Shaping a nanobody against a Bacteroidota nucleotidyltransferase domain

A tryptophan on a helix, surrounded by acidic side chains and lying beside a short strand, marks this site on the polymerase beta nucleotidyltransferase domain-containing protein from Bacteroidota. Every structure and outcome here is a prediction, with no measurement behind it.

Target sequence: MIHRSLQKYLPQMISLFKKHKVKNAYVFGSAVTGNFNEKSDVDFLVNLNEGLDPVDAGEHLWDLADELEELLNRKIDLLTERSLKNPFFIKELSETKVVIYG

Starting nanobody: EVQLVESGGGLVQPGGSLRLSCAASGFTFSDSAMSWVRQAPGKGLEWIGRIRPRGKTKYNPSLKSLVTISRDNSKNTLYLQMNSLRAEDTATYYCAKIDDGYFITHDGIRGLDYWGQGTTVTVSS

Here is the predicted structure of the unmutated complex.
């Protein structure tokens, strides 16, 4: 379960995910592991719907990251599966990530 | 092979201006987000800002009044314009490519997959 301070933003985050063609979204890192405070970054893993032009997909993801930062008033790390290359990180992520959309 | 070559560094007086260039090759520059990073002598890396393929920028808040990042996709070239330079802006300035899977709204040093060799700027009387 994600931290209580983020739960109240779920409807608005879901609205942003729909706007930006998101298929699934997950939170990981401190927002789900318990060391989360007012200054913590929020880490997202996001997959977009298939069939998007790669440049358009990138622009959606950059816009989504900026809009989440504005919504949450926090620094955002947003990753896609293409950025996941370290097998130890991939395994840790699969064990700790929390579905928030899709 | 991805290559990034910075140029335009040198000695500049306090209050002066300088434009750095970064020539890119070995990838589709127009599809990639790019970043500038600097390292002052004896200090860690400091993110300056990034520019998206279509030209939107975001800057380190402490530096945004000093810098402007631009790109010319027809020339595969990234630029850093610096104004009102101070002694503390003395550093090696690096051009870097952002991995296509990373979308970070702050410290953009994570997710940089290729770096140039850097160009040195010295701000001194």
């Amino acid at each position: 379960m994600i931290h209580r301070s983020l739960q109240k933003y779920l409807p608005q985050m879901i609205s942003l995910f729909k706007k930006h063609k998101v298929k699934n979204a997950y939170v990981f890192g401190s927002a789900v592991t318990g060391n989360f405070n007012e200054k913590s970054d929020v880490d997202f893993l996001v997959n977009l719907n298939e069939g998007l032009d790669p440049v358009d997909a990138g622009e959606h993801l950059w816009d989504l990251a900026d809009e989440l930062e504005e919504l949450l008033n926090r620094k955002i790390d947003l990753l896609t599966e293409r950025s996941l290359k370290n097998p130890f990180f991939i395994k840790e992520l699969s064990e700790t990530k929390v579905v928030i959309y899709g | 092979e991805v290559q990034l070559v910075e140029s335009g560094g040198g000695l500049v007086q306090p209050g002066g201006s300088l434009r750095l260039s970064c020539a890119a090759s070995g990838f589709t520059f127009s599809d990639s987000a790019m970043s500038w990073v600097r390292q002052a002598p004896g200090k860690g890396l400091e993110w300056i800002g990034r520019i998206r393929p279509r030209g939107k920028t975001k800057y380190n808040p402490s530096l945004k009044s000093l810098v402007t990042i631009s790109r010319d996709n027809s020339k595969n070239t990234l630029y850093l314009q610096m104004n009102s330079l101070r002694a503390e802006d003395t550093a090696t300035y690096y051009c870097a490519k952002i991995d296509d899977g990373y979308f970070i709204t702050h410290d953009g040093i994570r997710g940089l997959d290729y770096w140039g060799q850097g160009t040195t700027v010295t701000v001194s009387s």

Numbering runs sequentially along each chain, not by an antibody scheme. In the starting model, binder residues A33, R50, R52, I98 and F103 gather around that tryptophan, target W62. CDR2 offers positive charges to the acidic helix, while CDR3 forms backbone hydrogen bonds with target I76, L78 and T80. Each mutant is made from the running best and compared with it.

What does R52->I do in CDR2? The modelled interaction stays about the same, so the starting design remains the running best. Arginine forms salt bridges with target E59, D63 and D66 and rests against W62. Isoleucine gives up the bridges but packs against E59 and W62, while binder R54 gains a bridge to target E59, which may compensate.

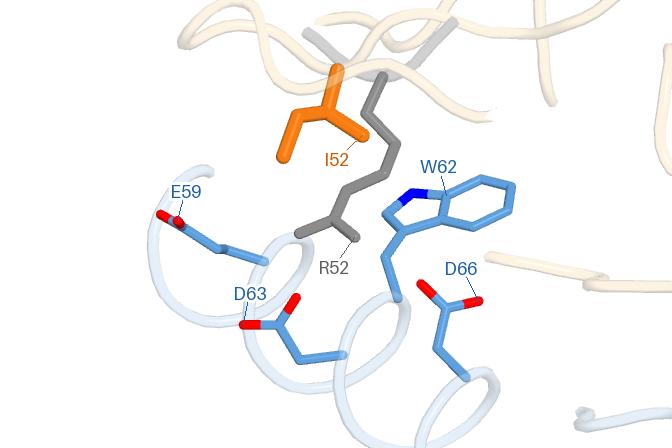
R52->I near target E59, W62, D63 and D66, with the old side chain gray, the new one orange and target residues blue. Throughout, dashed lines are the polar contacts of just the one model drawn; the text goes by what most predictions agree on, which may be fewer bonds.

How does R110->Q fare in CDR3? The calculation has no real preference, and arginine stays. Its salt bridge to target D77 dwindles to a glancing contact with the neutral glutamine, while binder T105 gains a hydrogen bond to target E69 and packing against I76.

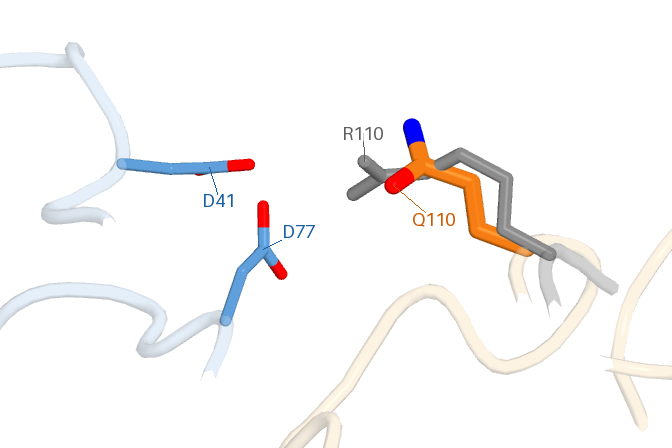
R110->Q beside target D41 and D77.

Back in CDR2, what comes of R52->N? It is disfavored by the calculation. Asparagine still touches target W62 but loses the salt bridges, and binder D31 slips off target V55. Since isoleucine loses the same bridges without penalty, the difference may be that small, polar asparagine offers less packing surface in return.

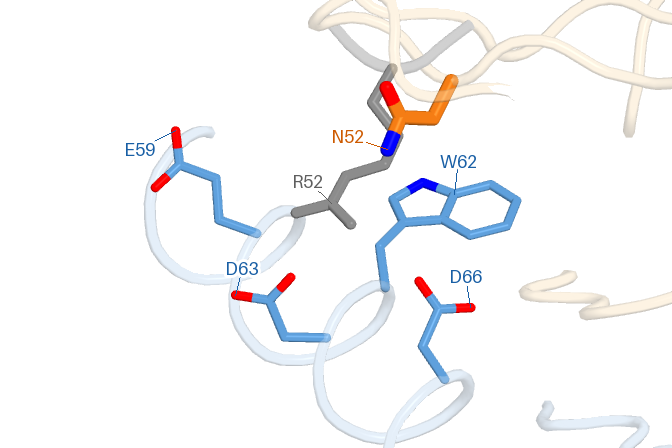
R52->N among target E59, W62, D63 and D66.

Does removing a CDR3 charge with D100->N matter? The prediction is essentially unchanged, and the substitution is not kept. Aspartate only grazes target R82, and asparagine has no lasting contact. Elsewhere, binder T105 gains a hydrogen bond to target E69, and binder D31 loses touch with target V55.

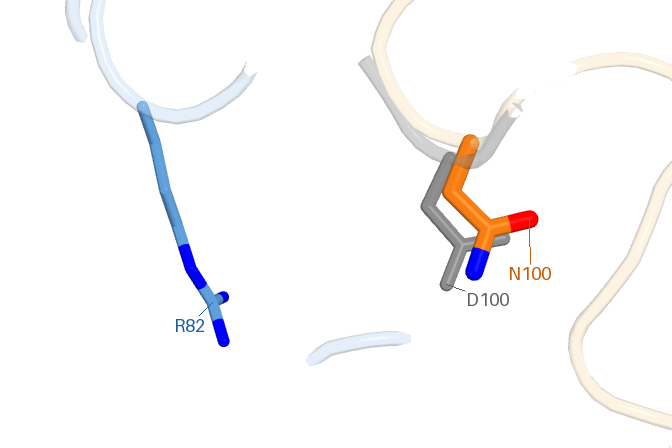
D100->N with target R82.

What about K58->N in CDR2? This mutant comes out level with the running best, so lysine remains. Its salt bridge to target E69 disappears, and the shorter asparagine merely brushes D66. Binder T105 picks up contacts with target E69 and I76, perhaps offsetting the loss.

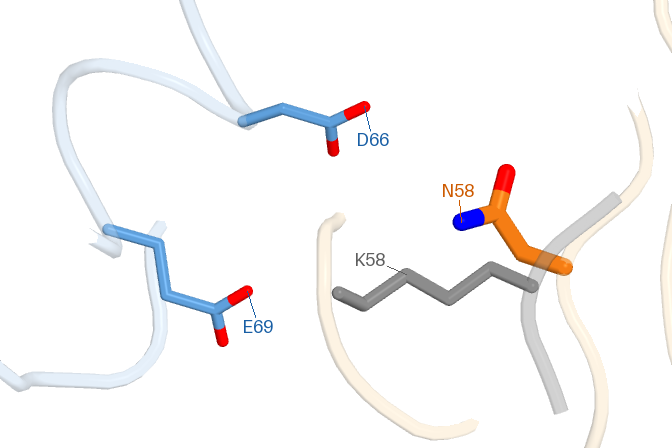
K58->N near target D66 and E69.

What happens when T105->K adds a charge to CDR3? The modelled interaction gets much weaker. Threonine nestles against target A65 and E69 and hydrogen bonds to the I76 backbone through both its own backbone and its hydroxyl. Lysine exchanges all of this for packing and a salt bridge with target D77, apparently a poor replacement for that close fit.

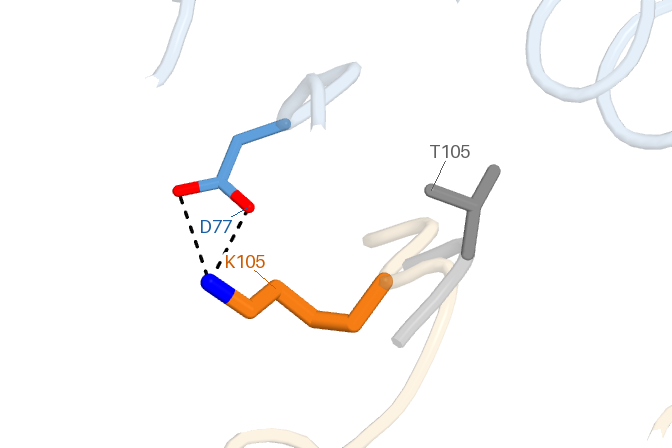
T105->K and target D77, with the old binder superimposed on the new pose.

How does CDR1 respond to D31->Y? The substitution is favored by the calculation and joins the running best. Aspartate lies against target V55, whereas tyrosine covers both P54 and V55. An aromatic ring plausibly suits these nonpolar residues better than a carboxylate does. Binder T105 also adds contacts with target E69 and I76, though these appear in neutral mutants too.

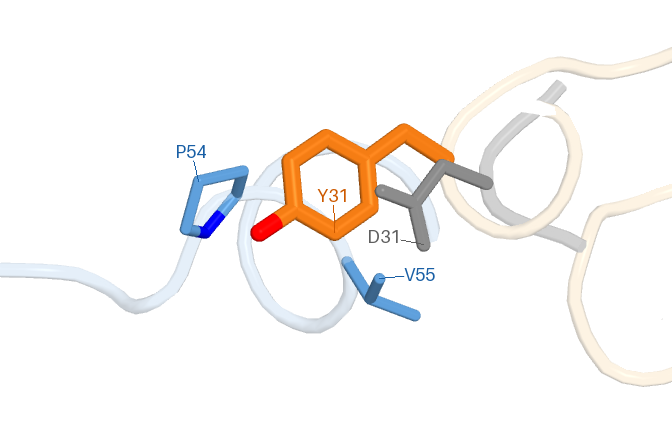
D31->Y beside target P54 and V55.

What follows when R110->G removes a CDR3 side chain altogether? The computed result hardly moves, and the running best stands. Glycine has no stable contact to replace the bridge to target D77, and binder D99 loses its bridge to target K85. Neither ion pair seems essential.

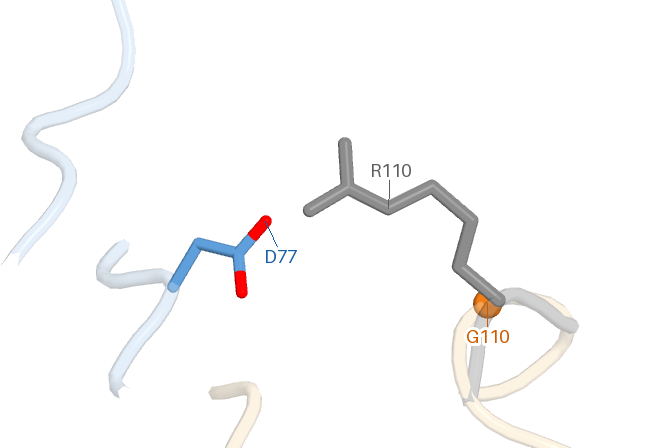
R110->G with target D77.

Does P53->A change anything in CDR2? Yes, the modelled interaction gets stronger, and A53 is carried forward with Y31. Proline and alanine both only skim target V55 and E59, so the contacts do not explain the gain. Releasing proline's backbone constraint may let the loop settle more comfortably.

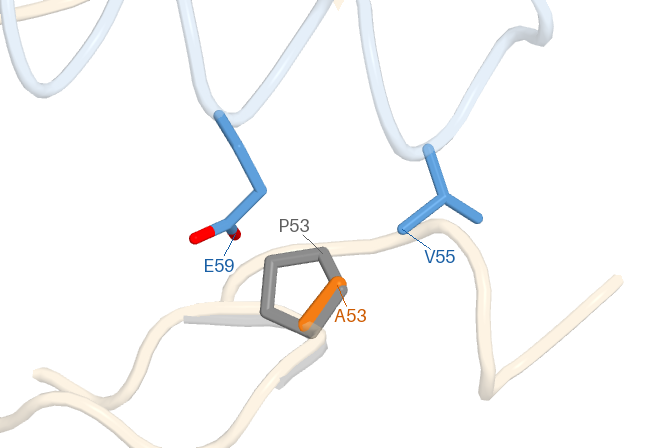
P53->A near target V55 and E59.

What does the added hydroxyl of F103->Y do in CDR3? The calculation rates the two about equally, and phenylalanine is retained. It sits among target G58, L61, W62 and L78 and pairs with the L78 backbone. Tyrosine instead lies against target L79 and S83, while the backbone of binder Y102 gains a hydrogen bond to S83. The similar outcome thus hides a different arrangement.

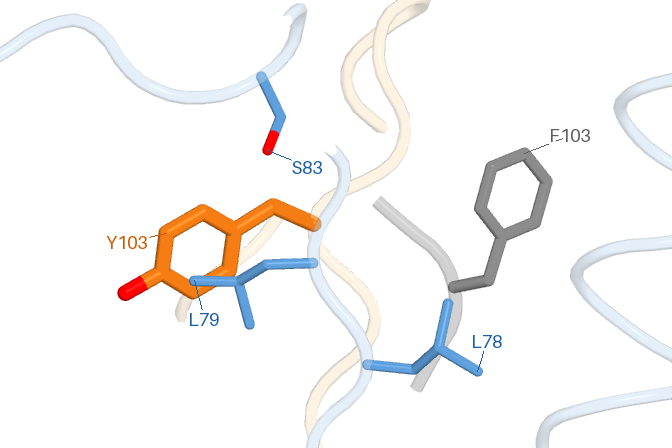
F103->Y with target L78, L79 and S83, the old binder overlaid on the new pose.

How does R110->K, which keeps the CDR3 charge, compare? It makes no appreciable difference to the prediction and is left behind. Lysine bridges to target D41 as well as arginine's partner, D77. With glutamine and glycine also neutral, charge here appears to count for little.

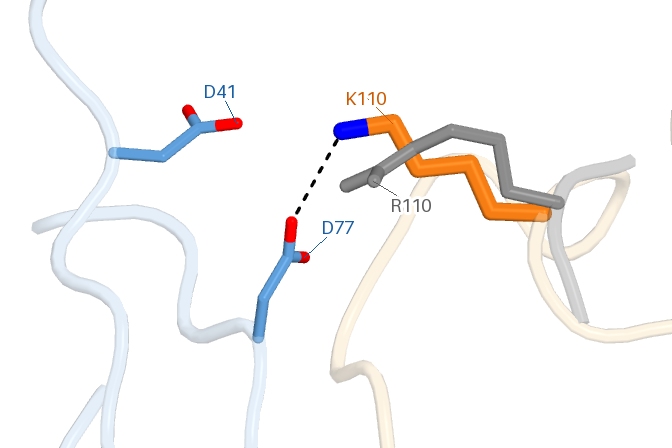
R110->K beside target D41 and D77.

What is the effect of G101->L in CDR3? The modelled interaction gets weaker. Glycine's backbone hydrogen bonds to target T80 and S83, and leucine replaces those bonds with simple packing against S83. A bulky side chain probably hinders the loop's close approach.

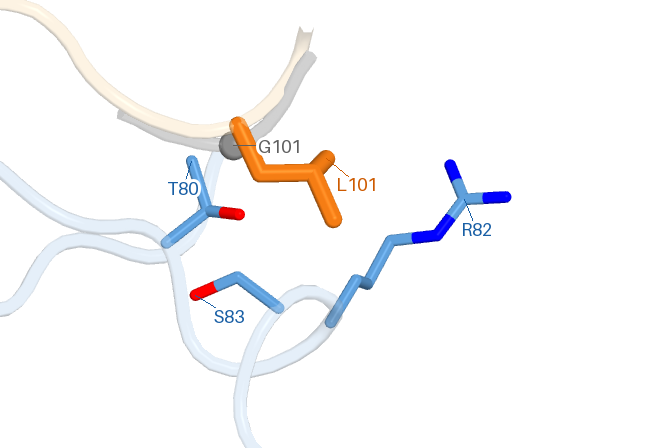
G101->L near target T80, R82 and S83.

Further along CDR3, how does I104->T do? The calculation favors it, making this mutant the running best. Isoleucine makes only faint contact with target W62, I76 and D77. Threonine, similarly branched but polar, hydrogen bonds to D77 and the I76 backbone, which likely explains the gain. Around it, binder Y102 gains packing and a hydrogen bond with target D77, binder H106 loses its bond to D77, and the backbone of binder T105 bonds to target K75.

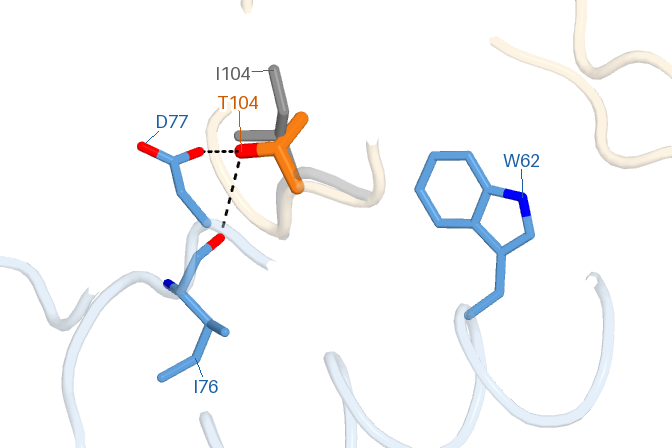
I104->T with target W62, I76 and D77.

How does G101->R play out in the same loop? This mutant is disfavored by the calculation. Arginine keeps the backbone bond to target T80, bonds to the R82 backbone and packs against R82 and S83. However, it loses glycine's hydrogen bond to S83 and brings positive charge near target K85. Leucine loses that S83 bond too, suggesting that bulk is the shared problem.

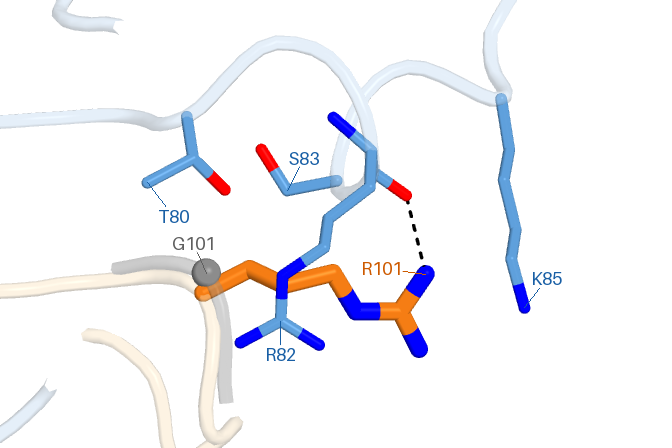
G101->R among target T80, R82, S83 and K85.

What does the nonpolar substitution T105->L bring to CDR3? It is strongly disfavored by the calculation. Leucine leans on target W62, D66 and E69 but forfeits threonine's hydrogen bonds to E69, K75 and I76. Binder H106 regains its bond to target D77, and binder K58 is no longer close to the like charge of target K75, yet neither makes up the loss. As with lysine, the likely cause is losing the hold on I76.

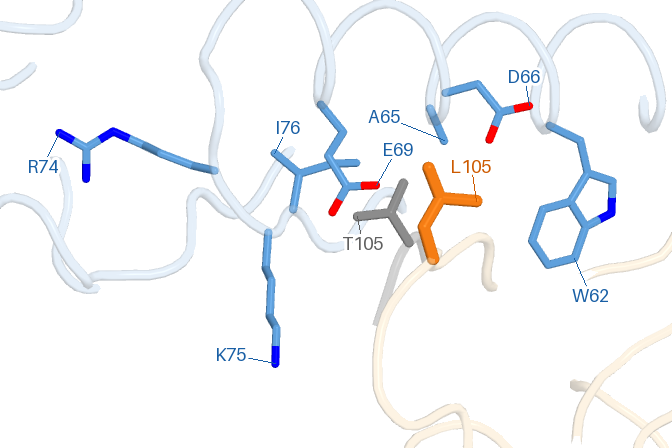
T105->L with target W62, A65, D66, E69, K75 and I76.

And T104->R, next door? The modelled interaction weakens, so threonine stays. Arginine makes salt bridges with target D41 and D77 but drops the hydrogen bond to the I76 backbone. Binder Y102 also stops packing against target D77, and binder T105 loses its bond to target K75. Since isoleucine also trails threonine, a compact hydrogen-bonding side chain seems to fit best.

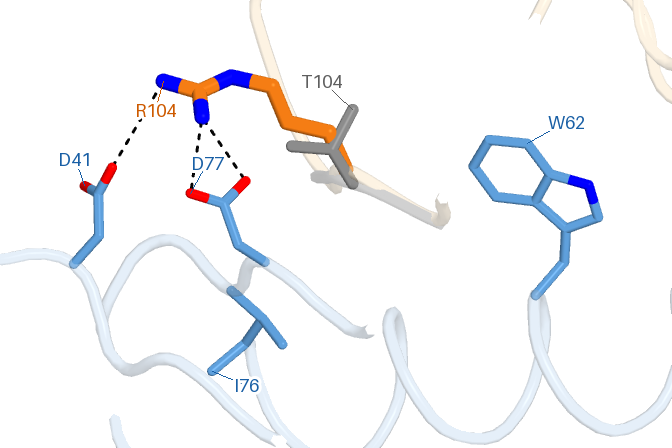
T104->R near target D41, W62, I76 and D77.

The best design overall carries D31->Y + P53->A + I104->T. Its modelled interaction is much stronger than that of the starting nanobody, and its interface is predicted with confidence.

Final sequence: EVQLVESGGGLVQPGGSLRLSCAASGFTFSYSAMSWVRQAPGKGLEWIGRIRARGKTKYNPSLKSLVTISRDNSKNTLYLQMNSLRAEDTATYYCAKIDDGYFTTHDGIRGLDYWGQGTTVTVSS

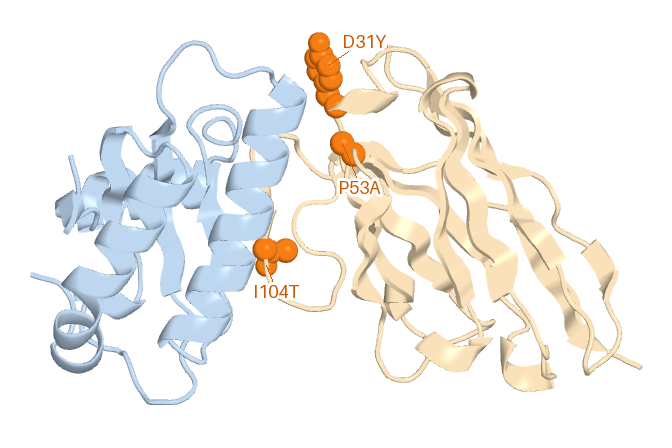
The final complex, with the target pale blue, the binder pale orange and the side chains changed from the start as orange spheres.

What, then, does this target want from a binder? The predictions favor a CDR3 that lies closely along the target from I76 to T80, with glycine at binder position 101 and small, hydroxyl-bearing threonines at 104 and 105. They also favor an aromatic ring at binder position 31 over target P54 and V55, and alanine over proline at 53. Target W62 stays enclosed by binder A33, R50, R52, I98 and F103, although only 52 and 103 are varied here. Position 52 accepts arginine or isoleucine, and 103 accepts tyrosine with rearranged contacts.

The calculation disfavors asparagine at binder position 52 and the larger side chains tried at 101, 104 and especially 105. Although the site is acidic, salt bridges from binder positions 58 and 110 appear dispensable, and new ones are not predicted to repay the loss of hydrogen bonds to the target's backbone.